# Side-chain substitutions in a minibinder for a plant alpha-1,4 glucan phosphorylase

A patch of leucines and isoleucines bordered by charged residues poses two problems for a binder. The nonpolar surface has to be covered, and the polar groups around it need either a partner or continued access to water. The helical site considered here, on an alpha-1,4 glucan phosphorylase from green plants, has this mixed character. All structures and binding outcomes below are computed, and none comes from an experiment.

Target sequence: MKSIWVGIKCGTLLATGSRAYAADPDLQQEWMMVKKVNKMRLAECIEAMSGVKVSLDAMFDVHTKRIHEYKRQLLNILGIIHRYDCIENVEKSQWRKVVPHVCIIGGKAAPGYEIAKKIIKLCHAVAEKINSDTDVGDLLKLVFIPDYNVSVAELVIPGADLSQHISKLCSI

Starting minibinder, 66 residues: SKEEELEFVREILEILLELIPDFGEGDLEYVAAFKSFVRRTASFDSGEFSEIEEIFEEVYRKKFFS

Co-folded model of the target and the binder:
């Protein structure tokens, strides 16, 4: 049975008696387990595709825009760079307060879209720098998924915690 | 090559100028982070980085003095 079945069942219960079921510790634990399994499956896919090991305790922040929205993808990448800079400027005693993030960007440049190819090249350069920085560790990872199709989306969407373009860049 | 890296940085900055026509002060943190990133990942000499700095300064002037 697919792991989303428990999530669907909990959602149905929430619709019929939401306040009581939202306070139920057993239902809350089942939701967390389903999400953790979904994140584990996505993390295994990411490692197989990219070699990047990610923490299941991190926020999986997903940005999967179509290629003709490359301008918004550039802003997203700059936001990730900004977060990287903010983390490095935070005193190490405060790093335990930093919410770890795995940023997942999916997209494919259409043939002839040179600007989109340059933005994807930037994404790879940023990912290489961030993911190899042992001081930052698991606090920030950047993963690019080059062929974001339906099969990949079926892994990514259940594993995602956030789908924001530009989130709190200076927020720790 | 360094020439290719400089041209790549210039191209990204030019796209930024086109994309964000009304930079607010909060948006300048993105540009500053990109500049910091370039310093950390590329081996530019002082002349090459001065050219990049001039492009960054032009972005700032457009937002604050236009």

The starting design presents two helices to the site. Helix 1 runs along target Lys71, Leu74, Ile115, Lys118 and Leu122, while helix 2 lies against target Leu78, Ile81, His82, Asp85 and Lys129. Substitutions are always in the binder. Each mutant is made from and compared with the parent, the highest-ranking design at that point.

## Helix 1 and the aromatic face of helix 2

V9Y raises predicted affinity. Val9, in helix 1, has no persistent contact with the target, whereas the longer tyrosine just reaches target Leu122 and Ala125. Elsewhere, binder Ile12 gains contact with target Lys118, Asp22 forms a salt bridge with target Lys71, and Phe23 takes over from Ile20 against target Leu75. Since the tyrosine's own contact is light, these adjustments may account for part of the gain. This mutant becomes the parent.

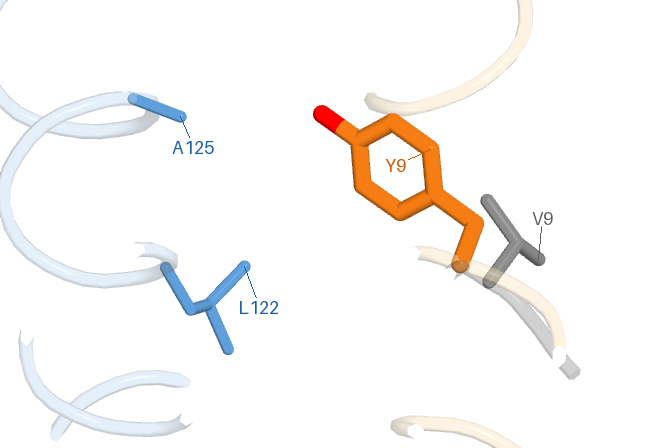
V9Y beside target Leu122 and Ala125, with the old side chain in gray, the new one in orange and target residues in blue. Throughout, dashed lines are the polar contacts of just the one model drawn; the text counts only contacts that most of the models share.

The Y30F mutant ranks lower. Tyr30, in helix 2, lies against target Leu78, Gly79 and His82, and phenylalanine retains only His82. The Asp22 salt bridge and the contact of binder Phe34 with target Leu122 are also among the losses. Only a hydroxyl has been removed, so that group may help position the ring, although no specific hydrogen bond is evident.

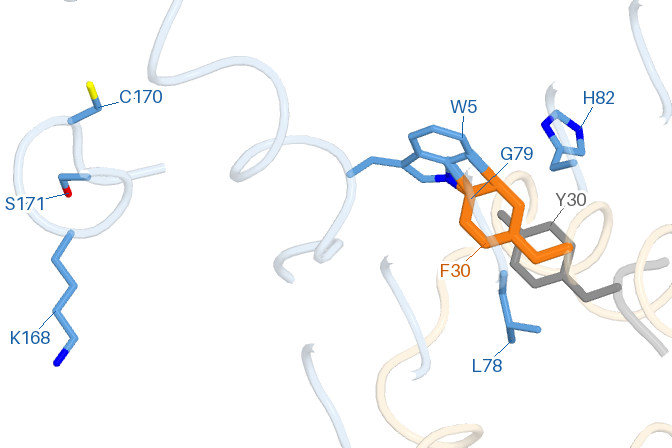
Y30F with target residues including Leu78, Gly79 and His82.

Together, I15K and F34E make predicted affinity fall sharply. In the parent, Ile15 of helix 1 touches target Tyr70, and Phe34 of helix 2 sits among target Leu78, Ile81 and Leu122. The mutant cannot be placed reliably on the target. Burying charges against nonpolar surface is a likely cause, but the pair does not reveal each substitution's share.

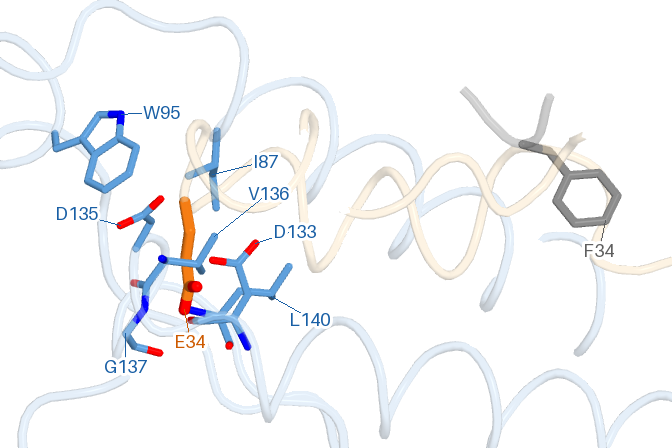
F34E with the mutant superimposed on the parent's pose, drawn with target residues including Ile87, Trp95 and Asp133.

E11L underperforms in silico. Glu11, in helix 1, rests against target Lys118 and forms a salt bridge with it. Leucine touches Lys118, Lys121 and Leu122 but cannot pair with a charge. The binder also shifts, with Phe8 exchanging target Lys121 for Val126 and Leu19 leaving target Lys71. The added nonpolar contact apparently does not make up for the lost ion pair and the altered pose.

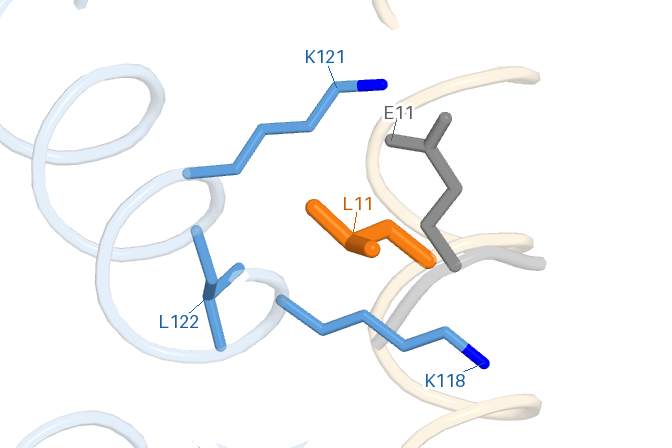
E11L near target Lys118, Lys121 and Leu122, with the parent superimposed on the mutant's pose.

## The target helix from Lys71 to Asp85

Combining L19F with A33S leaves the ranking essentially unchanged. Leu19, in helix 1, touches target Lys71, and phenylalanine extends this to Leu74 and Leu75. In helix 2, Ser33 keeps the alanine's contacts with target Ile81, His82 and Asp85 and adds hydrogen bonds to the last two. The extra contacts bring no net benefit, whether because both substitutions are neutral or because they offset each other. Neither is retained from this mutant.

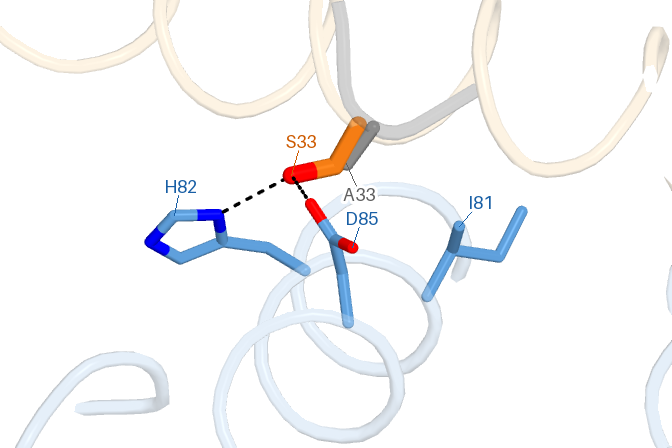
A33S, made alongside L19F, with target Ile81, His82 and Asp85.

The mutant carrying D27E and A33S is superior by the score. Asp27, in helix 2, has no lasting target contact, while glutamate, one methylene longer, grazes target Leu75. Ser33 again hydrogen-bonds to target His82 and Asp85, supplying a polar partner in little more space than alanine occupies. Those bonds are a plausible source of the gain, but neither substitution is tested alone. Both pass into the new parent.

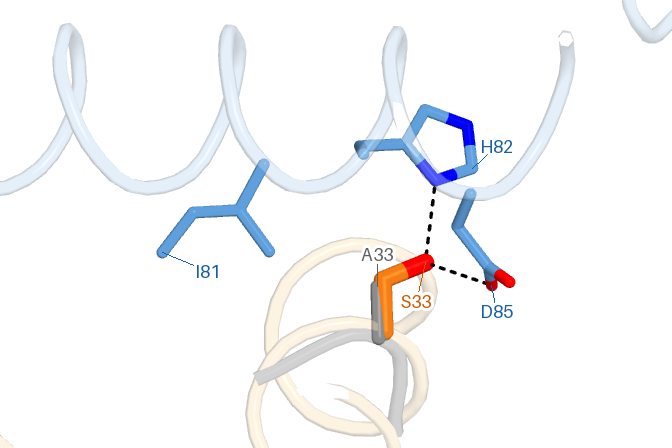
A33S, made alongside D27E, with target Ile81, His82 and Asp85.

Predicted affinity falls with L16S. Leu16, in helix 1, rests on target Leu78, whereas serine makes only glancing contact with Leu74 and Leu78. A short polar side chain probably leaves these leucines poorly covered.

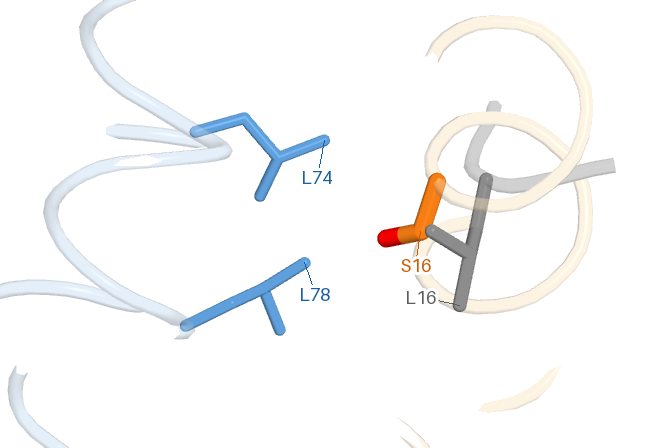
L16S beside target Leu74 and Leu78.

L16S together with Y30P ranks far lower than the parent. Ser16 again only skims the target leucines. Pro30 keeps target Leu78 and His82 and picks up Leu169, but loses Gly79. Binder Leu19 gains target Leu75, while Phe34 loses target Ile81 and the Asp22 salt bridge disappears. The drop exceeds that of L16S alone, consistent with weakening two side chains that both cover Leu78.

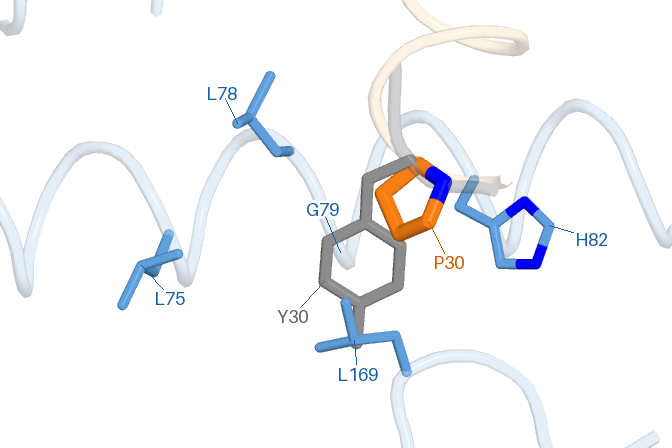
Y30P, made alongside L16S, with target Leu75, Leu78, Gly79, His82 and Leu169.

Pairing L19M with Y30P gives a mutant that is inferior by the score. The flexible methionine keeps target Lys71 and also reaches Leu74 and Leu75, while proline again gives up target Gly79. Broader contact at position 19 is not enough to bring the pair level with the parent.

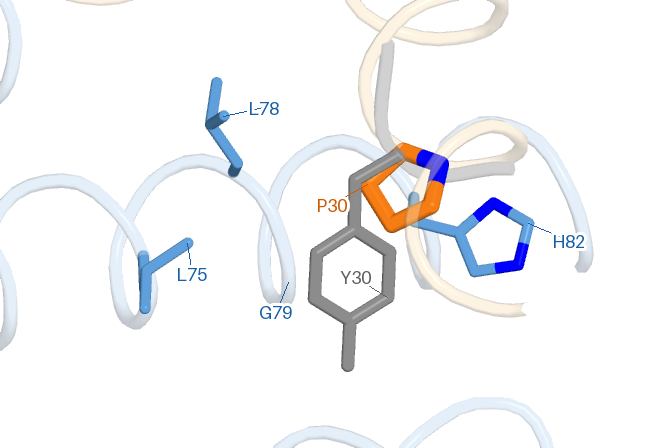
Y30P, made alongside L19M, with target Leu75, Leu78, Gly79 and His82.

On its own, Y30P also lowers predicted affinity. Proline still touches target Leu78 and His82, but lacks the tyrosine's reach to Gly79. Glycine leaves room on a helix surface that a large, flat ring can occupy, and every replacement at position 30 loses this contact. Proline also has no backbone amide hydrogen and may strain helix 2.

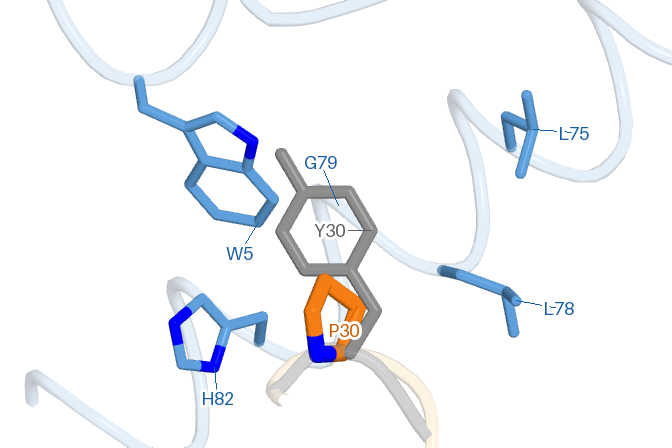
Y30P with target residues including Leu78, Gly79 and His82.

## The polar edge of helix 2

E29R has no appreciable effect on predicted affinity. Glutamate and arginine both make only marginal contact with target His82. Tolerance of a charge reversal suggests that this position remains largely exposed to water. The parent keeps Glu29.

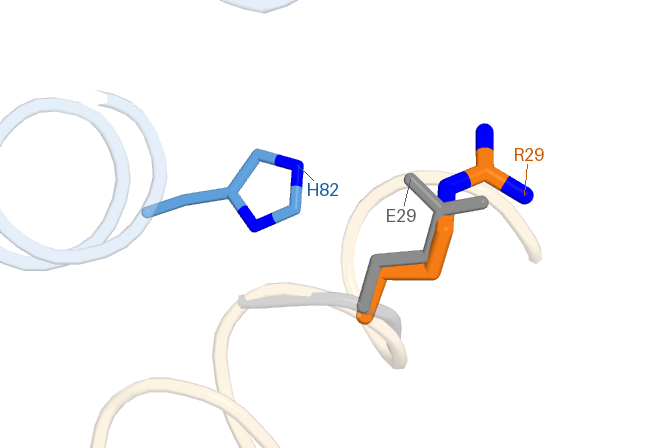
E29R beside target His82.

The S36R mutant ranks about level with the parent. Ser36 has no stable target contact in this parent, and arginine forms a salt bridge with target Asp85. At the same time, binder Asp22 loses its bridge to target Lys71. The two changes may cancel, or an exposed ion pair may simply be worth little. Ser36 stays.

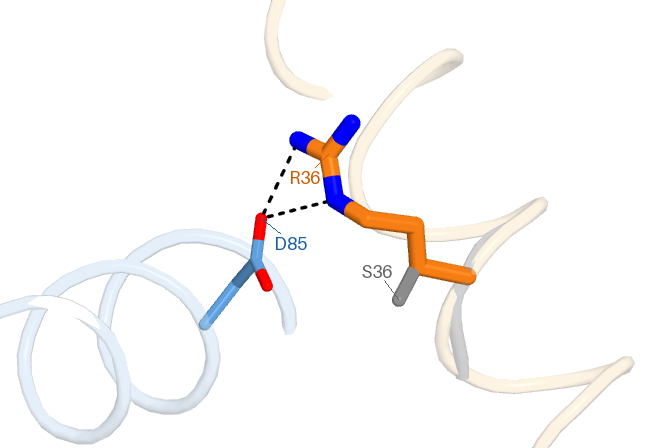
S36R beside target Asp85.

## The central interface and the loop after helix 2

With E11A and F37E, the binder underperforms severely in silico. Alanine removes the carboxylate that pairs with target Lys118. Glutamate replaces Phe37, a helix 2 ring that lies against target Ile81, Val126 and Lys129. No dependable binding arrangement emerges. Losing both an ion pair and a nonpolar anchor could explain this, though their effects cannot be separated.

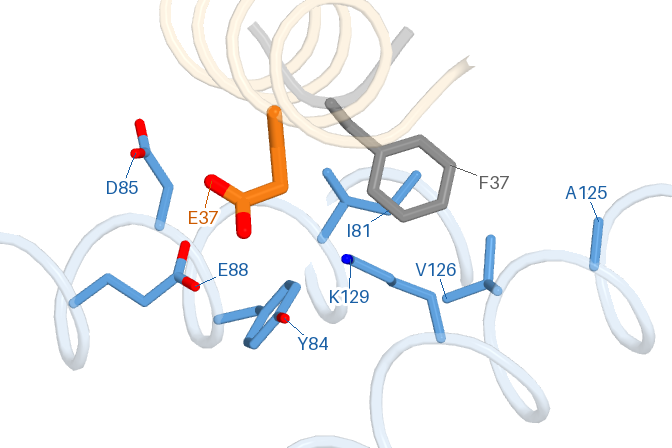
F37E with the mutant superimposed on the parent's pose, drawn with target residues including Ile81, Val126 and Lys129.

F34S causes a large fall in predicted affinity. Phe34 spans target Leu78, Ile81 and Leu122, linking two helices of the site, and with serine in its place the binder's position becomes uncertain. This single substitution implies that the ring is a central anchor. It also suggests that removing the ring could have sufficed to cause the drop seen with I15K and F34E.

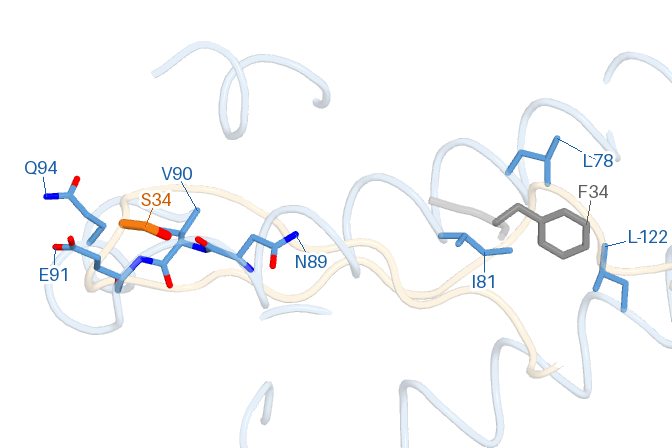
F34S with the mutant superimposed on the parent's pose, drawn with target residues including Leu78, Ile81 and Leu122.

F44L outperforms the parent in silico. Position 44 lies in a loop, where neither side chain keeps contact with the target. Elsewhere, binder Tyr30 gains target Leu75, and Asp22 loses its salt bridge to target Lys71. The contacts offer no clear explanation, and the effect may be indirect. Leu44 is carried forward in the new parent.

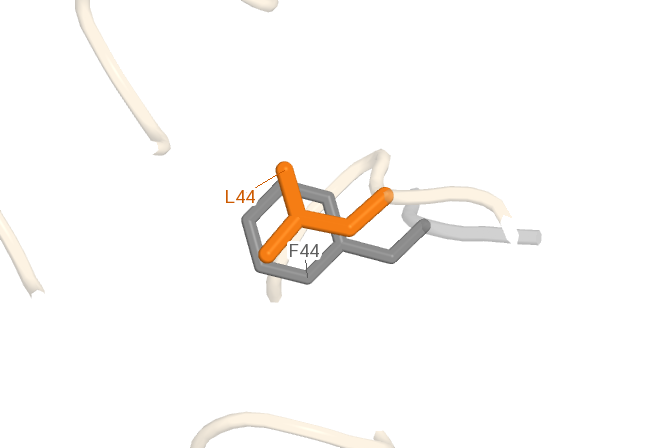
F44L, with no target residue near enough to be drawn.

## The surfaces around target Leu75 and Lys118

Introduced into the Leu44 parent, Y30P ranks lower. Tyr30 now covers target Leu75, Leu78, Gly79 and His82, of which proline keeps only Leu78 and His82. Binder Glu27 also loses target Leu75, and Glu29 loses target His82, suggesting that the disturbance spreads along this end of helix 2.

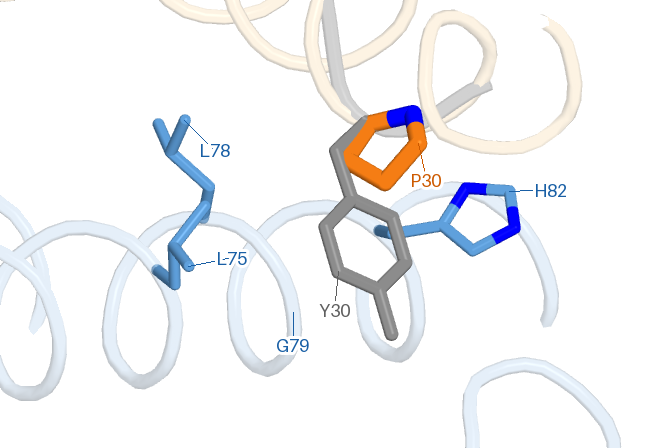
Y30P in the Leu44 parent, with target Leu75, Leu78, Gly79 and His82.

L19M with Y30P is far inferior by the score in this background. Met19 keeps target Lys71 but trades Leu74 for Leu75, and binder Leu16 picks up Leu74. Pro30 loses target Leu75 and Gly79, and Glu27 again leaves Leu75. The drop is larger than for Y30P alone, so methionine appears to add a cost here that was not evident in the earlier parent.

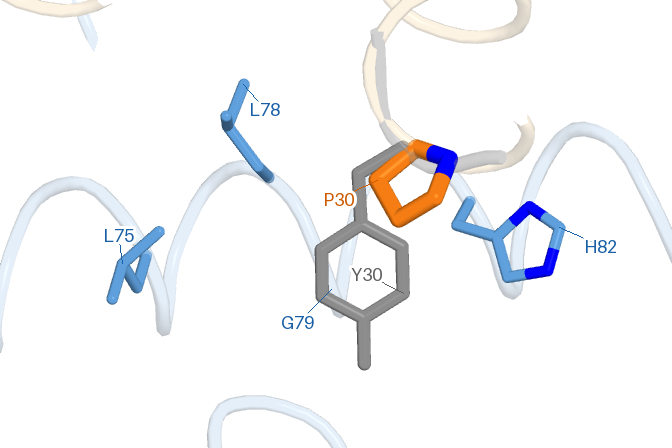
Y30P, made alongside L19M in the Leu44 parent, with target Leu75, Leu78, Gly79 and His82.

Predicted affinity falls steeply with F8R. Phe8, in helix 1, lies against target Lys118, Lys121 and Leu122, and arginine keeps the lysines but loses the leucine. Contacts of binder Ile12, Leu19 and Glu27 are lost as well. A phenyl ring can cover both the leucine and the hydrocarbon stems of the lysines, whereas arginine probably brings repulsion between like charges.

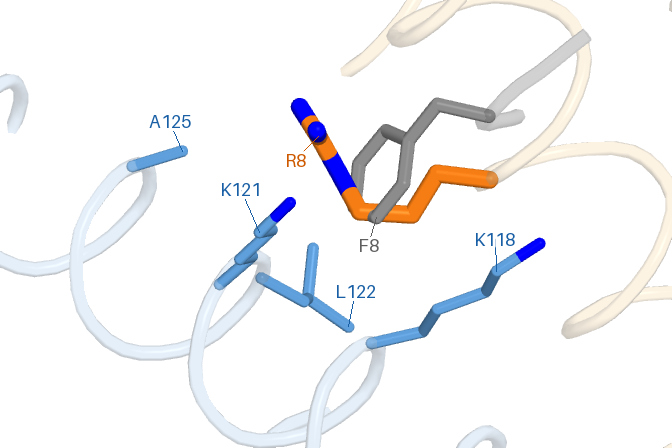
F8R with target Lys118, Lys121, Leu122 and Ala125.

## The complete interface

The best design overall carries V9Y, D27E, A33S and F44L. It ranks far higher than the starting design, and its interface is predicted with confidence.

Final sequence: SKEEELEFYREILEILLELIPDFGEGELEYVASFKSFVRRTASLDSGEFSEIEEIFEEVYRKKFFS

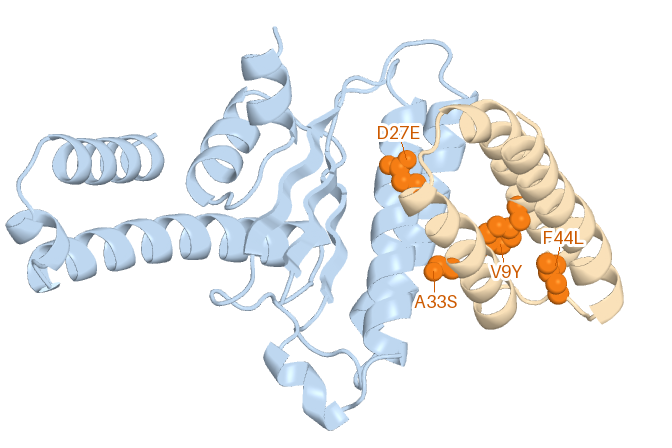
The final complex, with the target in pale blue, the binder in pale orange and side chains that differ from the start as orange spheres.

The predictions favor an aromatic core on the binder: Phe8 over target Leu122 and its neighboring lysines, Phe34 across target Leu78, Ile81 and Leu122, and Tyr30, hydroxyl included, along target Leu75 to His82. Leucine is preferred to serine at position 16. Ile15 and Phe37 also cover nonpolar surface, although they are changed only in double mutants.

At the margins, the predictions favor an acidic residue at position 11 facing target Lys118, and tyrosine over valine at position 9. A small hydrogen-bonding residue at position 33 suits target His82 and Asp85, though its modelled benefit appears only alongside Glu27. Leu44 helps without touching the target, and positions 29 and 36 accept arginine without gain.

The changes to avoid, by these calculations, are charged or small polar residues in the nonpolar core, a positive charge at position 8, and proline or phenylalanine at position 30. Additional contacts alone, as at positions 11, 19 and 36, do not ensure higher predicted affinity.